# Fitting a minibinder to the helical face of YsnE

A surface that mixes oily patches with charged and amide groups poses a double problem: a binder must cover the first while replacing the water it strips from the second. Such a site lies on the putative N-acetyltransferase YsnE from Pseudoalteromonas. All structures and binding changes described here were predicted by computation, not observed in experiments.

Target sequence: MQLVSLDANDQHVISLFAEIDRLMNSLYPIASDQSLDLSELNQPNVHAIGLLTDEGIIACGAIVKKFESSLYGEIKRVYVKPTHRGKGLSRRIMQNLMYWAGQAQIPLLRLETGSKQTESINLYESLGFERCECFGRYRDNPLSVFMELPLSTAS

Starting minibinder, 89 residues: QKVSKFLIEKLRKYLDKHSKYIKEEDKKKFEKVFKNYEKLSKKEFFLEFSEVIDEAGDDLYKKYGKDNKEVKNIAKPFRRLLFRFVINN

Predicted structure:
């Protein structure tokens, strides 16, 4: 199992993003303009990683650097293939993203997740994320939970 | 790149200050990382220490509840010290 950067031209990455999109669209007719598109992976404001095995990329996650009133990183595309869940892979992905964000001097991480994704919310809370108001282009709604983690020491 | 001895001493002092709230098994995990830090890269230390912080925080919340002010005041500063290390060192 090897941590790798995601390349938009990699067949494993293309297949993985198609799988994620099929799963998300099969549950809801969702407009995905908040979703990280495959074509965006190579942009300089995107840092995307995955766990590579003989079976391909089995888990992934990304940070998109954004600047609105201030700099923050939005965590997106955190996914573990169903056959590999329950092994702490989401936590491993998150910890690697958090390390990179610290090295990149990103002062704040933010994310959106489904309000019924109890295990994901518990994971993010265990990593120090706390609930916050919606941000960026997100709108407040009962199906979404917004969370943030300050990385800077400005208290 | 390696973690400085100064950071290890600072983390150890913080652990000692709050030791009565920390489960003995978690203290042993912290001590193992502190003893072996010279063998770890900066990234390896961050990842191993983060895992121990997460486990200790989970144990604190299970025992005392997430709403206990004293528990919140322990877990957050550990994570902040770790991030300060990554950003500033």
């Amino acid at each position: 199992m090897q941590l790798v950067s995601l390349d938009a031209n990699d067949q494993h990455v293309i297949s993985l993003f198609a799988e994620i999109d099929r799963l998300m669209n099969s549950l809801y007719p969702i407009a995905s303009d908040q979703s990280l598109d495959l074509s965006e992976l190579n942009q300089p404001n995107v840092h995307a990683i995955g766990l590579l095995t003989d079976e391909g990329i089995i888990a992934c996650g990304a940070i998109v650097k954004k600047f609105e009133s201030s700099l923050y990183g939005e965590i997106k595309r955190v996914y573990v293939k169903p056959t590999h869940r329950g092994k702490g892979l989401s936590r491993r992905i998150m910890q690697n993203l958090m390390y990179w964000a610290g090295q990149a001097q990103i002062p704040l991480l933010r994310l959106e997740t489904g309000s019924k994704q109890t295990e994901s919310i518990n994971l993010y809370e265990s990593l120090g994320f706390e609930r916050c108001e919606c941000f960026g282009r997100y709108r407040d709604n009962p199906l979404s939970v917004f969370m943030e983690l300050p990385l800077s020491t400005a208290s | 790149q390696k973690v400085s001895k100064f950071l290890i001493e600072k983390l150890r002092k913080y652990l000692d200050k709050h030791s009565k709230y920390i489960k003995e098994e978690d203290k042993k995990k912290f001590e193992k990382v502190f003893k072996n830090y010279e063998k770890l890269s900066k990234k390896e230390f961050f990842l191993e220490f983060s895992e121990v912080i997460d486990e200790a925080g989970d144990d604190l919340y299970k025992k005392y509840g997430k709403d206990n002010k004293e528990v919140k005041n322990i877990a957050k500063p550990f994570r902040r010290l770790l991030f300060r290390f990554v950003i500033n060192n």

The binder approached mainly with helices 3 and 4. Its F46, F83, V86 and I87 covered a patch formed by the target's M98, Y99, G102 and L151, while its D54, K66 and K76 formed salt bridges with the target's R91, E125 and E130, respectively. Every substitution was made in the binder, on the current lead, meaning the best design up to that point.

## 1. K43M/R79H

K43M/R79H was predicted to be a large regression from the starting design. K43, on helix 3, had hydrogen-bonded to target N96 and lain against Y99. R79, on helix 4, had hydrogen-bonded to the target's S126 backbone. Methionine cannot donate such a bond and histidine has less reach, but the variant could not be placed reliably, so either might have been responsible.

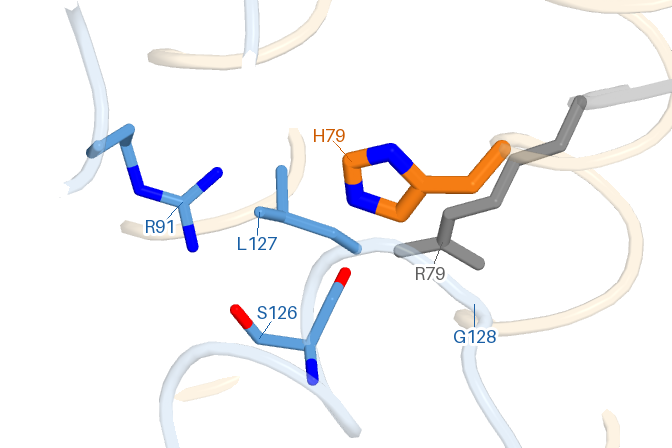
R79H near target R91, S126, L127 and G128, with the old side chain gray, the new one orange and target residues blue. The close-ups each come from a single predicted structure, whose polar contacts are dashed; the text follows the consensus of the predictions, so the two can differ.

## 2. F46M/R80F/V86I

Set against the current lead, F46M/R80F/V86I was computed to bind far more weakly. F46 and V86 had flanked target Y99, whereas R80 had only grazed S155. No dependable complex emerged. All three replacements were hydrophobic, suggesting that greasiness alone was insufficient.

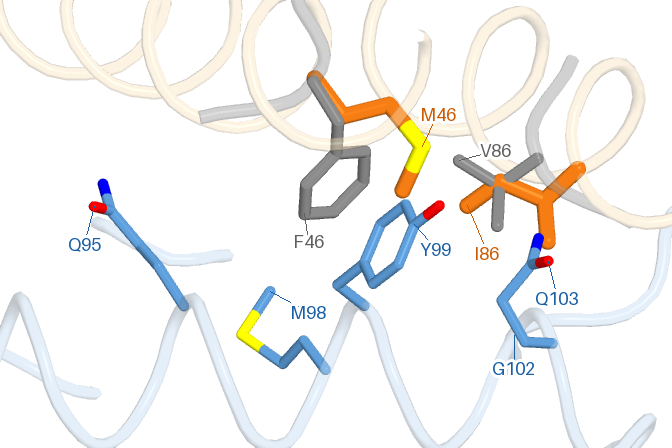
F46M and V86I, overlaid on the earlier pose, near target Q95, M98, Y99 and G102.

## 3. E51D/R80W

Making E51D/R80W raised predicted binding. On helix 3, E51 had merely brushed target Q95, but the shorter D51 hydrogen-bonded to it. On helix 4, the broad ring of W80 rested against target T153. Either contact could have supplied the gain, and both substitutions were carried forward.

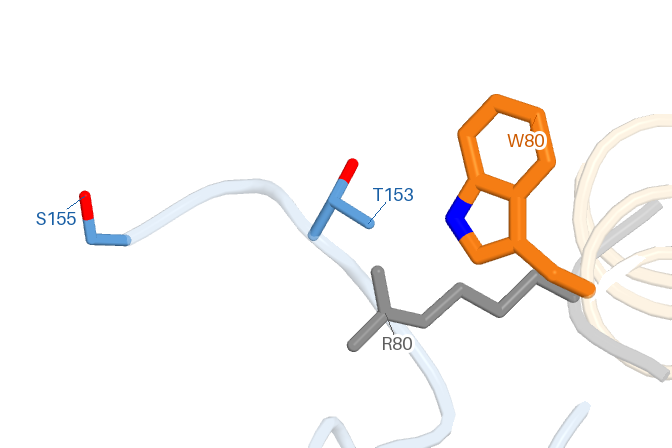
R80W beside target T153 and S155.

## 4. K43A/R79K/V86T

Variant K43A/R79K/V86T behaved in the model as a severely compromised binder, with no well-defined placement. Alanine removed the amine that bonded to target N96. Lysine kept the charge near target S126 but lacked arginine's multidentate head. V86, which by now only skimmed target Q103, became more polar. Their effects could not be separated.

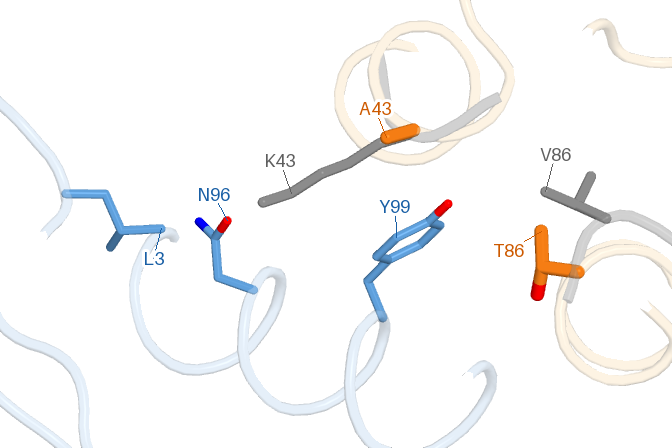
K43A and V86T, overlaid on the earlier pose, with target L3, N96 and Y99.

## 5. D54W/F83Y

With D54W/F83Y in place, the target was predicted to be engaged less well. W54 lay against target R91 and hydrogen-bonded to S126, but gave up the aspartate's salt bridge to R91 and hydrogen bond to Q95. The binder's D51 took over the salt bridge, apparently without compensating fully. Y83 still covered target M98 and L151, although a hydroxyl beside these nonpolar residues may also have been costly.

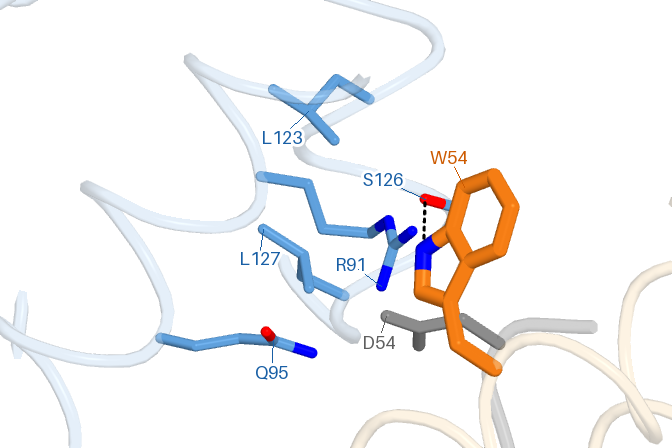
D54W among target R91, Q95, S126 and L127.

## 6. K42G/K43L/I87R

For K42G/K43L/I87R, the prediction was a steep decline from the current lead, and the binding geometry was uncertain. Glycine at the peripheral position 42 may have loosened helix 3, and leucine could not bond to target N96. Arginine introduced a charge where I87 had covered target Y99 and G102.

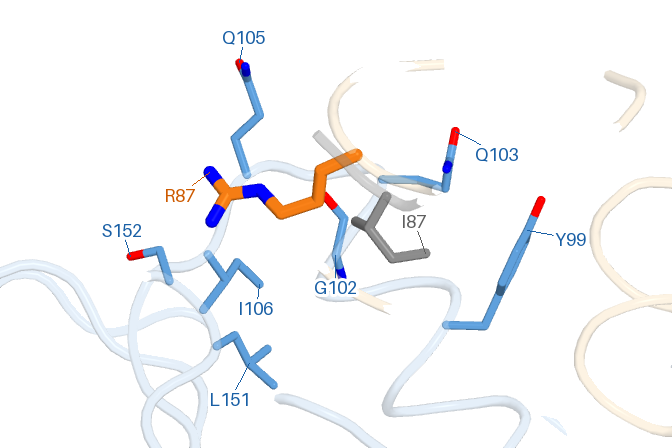
I87R near target Y99, G102, Q105 and L151.

## 7. F46W/K76L

Compared with the current lead, F46W/K76L was greatly inferior in computed binding and lacked a trustworthy pose. Tryptophan may have been too bulky for the space F46 filled against target M98 and Y99. Leucine, on helix 4, could not preserve the salt bridge to target E130.

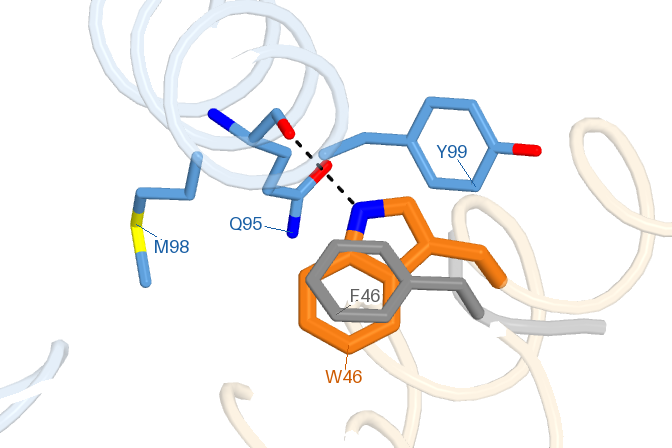
F46W beside target Q95, M98 and Y99.

## 8. K76P/R79Q/I87Q

Introducing K76P/R79Q/I87Q sent predicted binding sharply down, leaving no reliable structure of the complex. All three changes fell on helix 4, which proline could have distorted. The charges facing target E130 and S126 disappeared, and a polar amide replaced the hydrocarbon over target Y99 and G102.

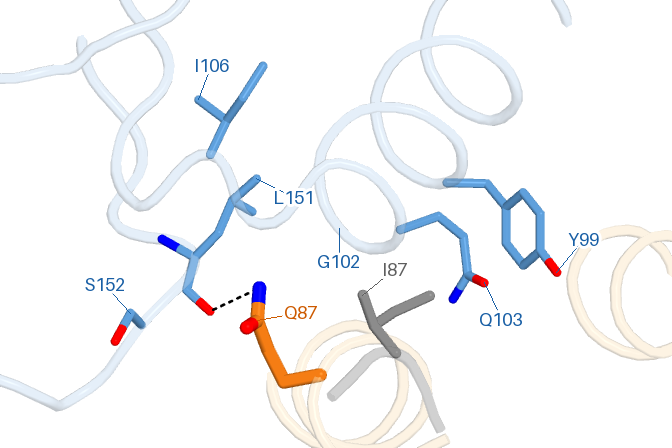
I87Q near target Y99, G102, I106 and L151.

## 9. D51N/I87L

Variant D51N/I87L was modelled as a weaker binder. Asparagine neutralized the carboxylate that bonded to target Q95, and leucine shifted the branch point of the side chain against target G102. Both changes were conservative, yet the placement became uncertain, so no new contacts could explain the loss.

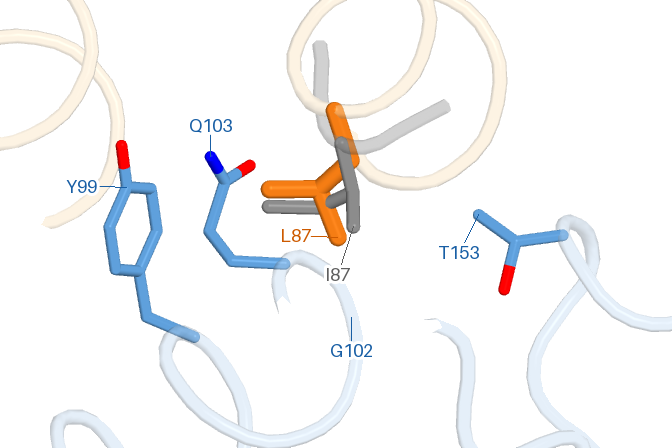
I87L near target Y99, G102, Q103 and T153.

## 10. D54E

With D54E alone, the target was expected to be bound more weakly than by the current lead. Glutamate, one methylene longer, kept both the salt bridge to target R91 and the hydrogen bond to Q95. The contacts did not account for the decline.

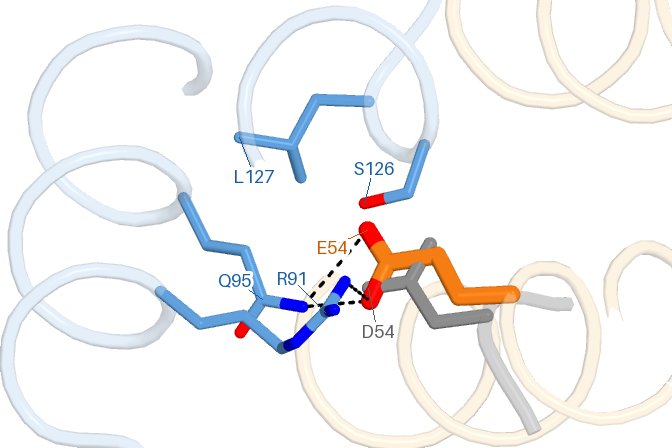
D54E with target R91, Q95, S126 and L127.

## 11. F46Q/L47P/N88A

F46Q/L47P/N88A marked a large predicted regression and yielded no convincing complex. Glutamine removed the ring against target M98 and Y99, while proline replaced the leucine against Q95 and probably disrupted helix 3. N88 had made only glancing contact with target G102 and L151.

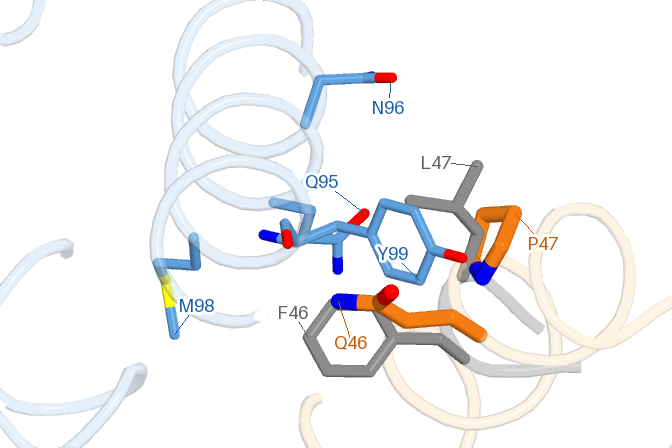
F46Q and L47P, overlaid on the earlier pose, near target Q95, M98 and Y99.

## 12. I87M

Set against the current lead, I87M was far superior in predicted binding. Isoleucine had contacted target Y99 and G102. Methionine kept G102, reached Q105, L151 and S152, and formed a backbone hydrogen bond with Q105. The binder's K42 and V86 also settled against Y99. A flexible, unbranched, nonpolar chain probably fitted where the branched isoleucine and leucine, or the polar arginine and glutamine, did not. M87 was retained.

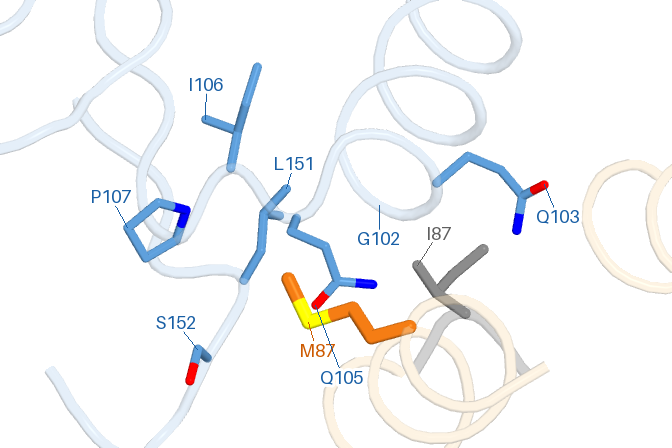
I87M among target G102, Q105, L151 and S152.

## 13. F34L/K42L/D54E

Making F34L/K42L/D54E increased computed binding, and this variant became the current lead. E54 kept its bonds to target R91 and Q95 and now lay against R91 and L127. Position 34, on helix 2, had no lasting target contact, and L42 touched target Y99 less than lysine had. The binder's Q1 gained a hydrogen bond to target Q103, while its S50 lost contact with Q95. Because D54E alone had been unfavorable earlier, the gain may have come from its companions or from the M87 background.

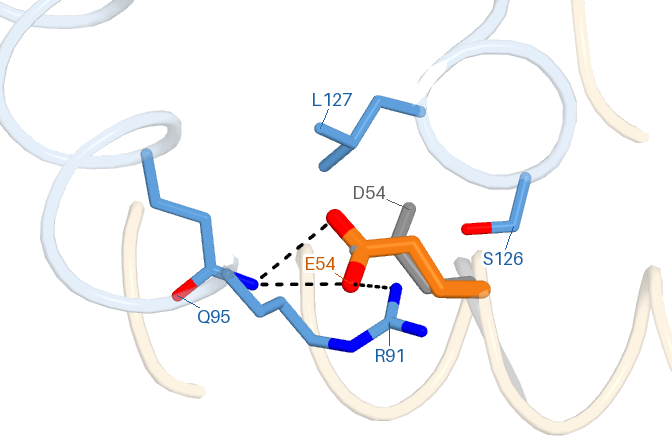
D54E beside target R91, Q95, S126 and L127.

## 14. F46L/L47N/K76Y

Variant F46L/L47N/K76Y behaved computationally as a much poorer binder, with an unresolved pose. It removed the aromatic ring from target M98 and Y99, made the side chain against Q95 polar, and eliminated the charge paired with E130. Any of these could have contributed.

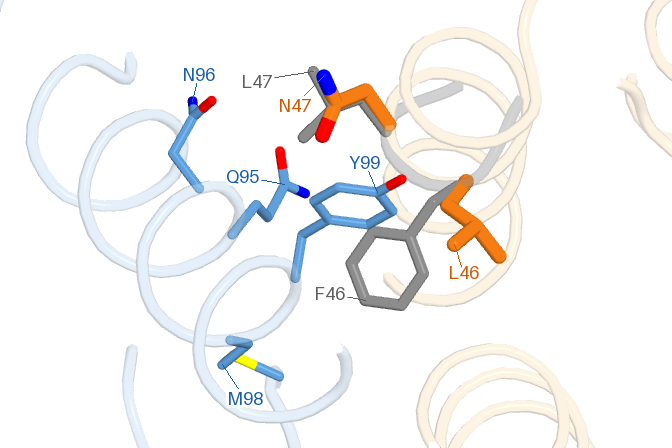
F46L and L47N, overlaid on the earlier pose, near target Q95, M98 and Y99.

## 15. K43L/G57Y

With K43L/G57Y in place, predicted engagement was far worse. L43 still lay against target Y99 but lost the hydrogen bond to N96. Y57 reached target S126, where glycine had made no regular contact, and the binder's S50 and D51 gained contacts with target Q95 and R91, respectively. These additions did not rescue the variant.

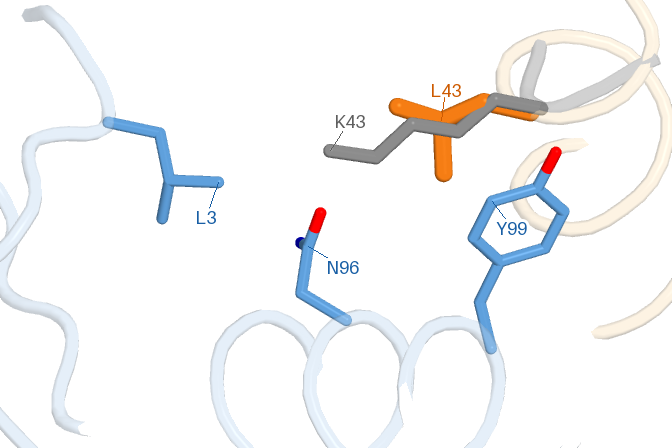
K43L with target L3, N96 and Y99.

## 16. K43L

K43L by itself was a large predicted regression, with no reliable placement. Lysine had offered both a hydrocarbon stem to target Y99 and an amine to N96, and leucine could imitate only the stem. Losing that amine plausibly contributed to the poor showing of the methionine, alanine and other leucine variants too.

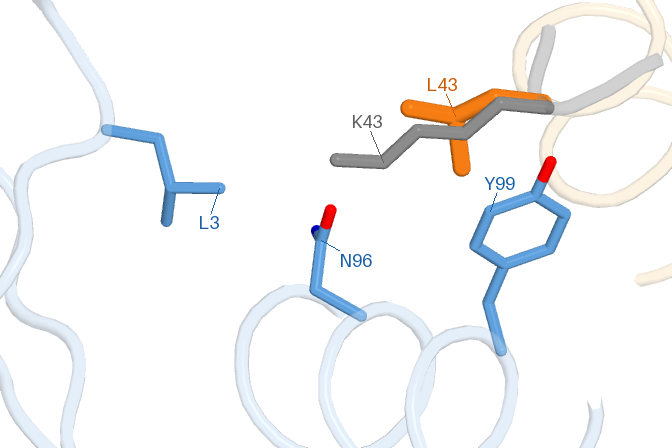
K43L near target L3, N96 and Y99.

## What the target favored

The best design was variant 13, which carried F34L/K42L/E51D/D54E/R80W/I87M. It had a confidently modelled interface and was predicted to bind far better than the start.

Final sequence: QKVSKFLIEKLRKYLDKHSKYIKEEDKKKFEKVLKNYEKLSLKEFFLEFSDVIEEAGDDLYKKYGKDNKEVKNIAKPFRWLLFRFVMNN

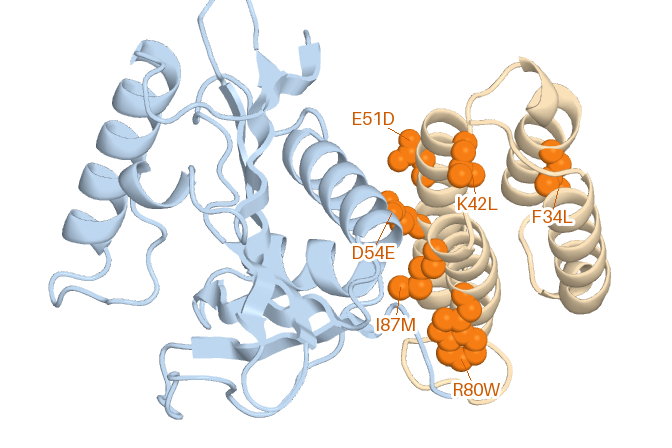
The whole final complex, with the target pale blue, the binder pale orange and side chains that differ from the start as orange spheres.

The clearest preferences came from single substitutions. The predictions favored a flexible methionine at binder position 87, spanning target G102, Q105 and L151, and a lysine at 43, bridging target Y99 and N96.

Evidence elsewhere was less direct. The favored designs covered target M98, Y99 and L151 with F46, F83 and V86, and met target Q95 with L47 and D51. They placed an acid at 54 against target R91, with the better length apparently depending on context. K76 paired with target E130, and R79 bonded to the backbone of target S126 and L127. The K66 salt bridge to target E125 persisted but was never tested.

The predictions argued against trading these polar partners for hydrophobic bulk, replacing F46, putting polar side chains at 87, or introducing proline into either contact helix.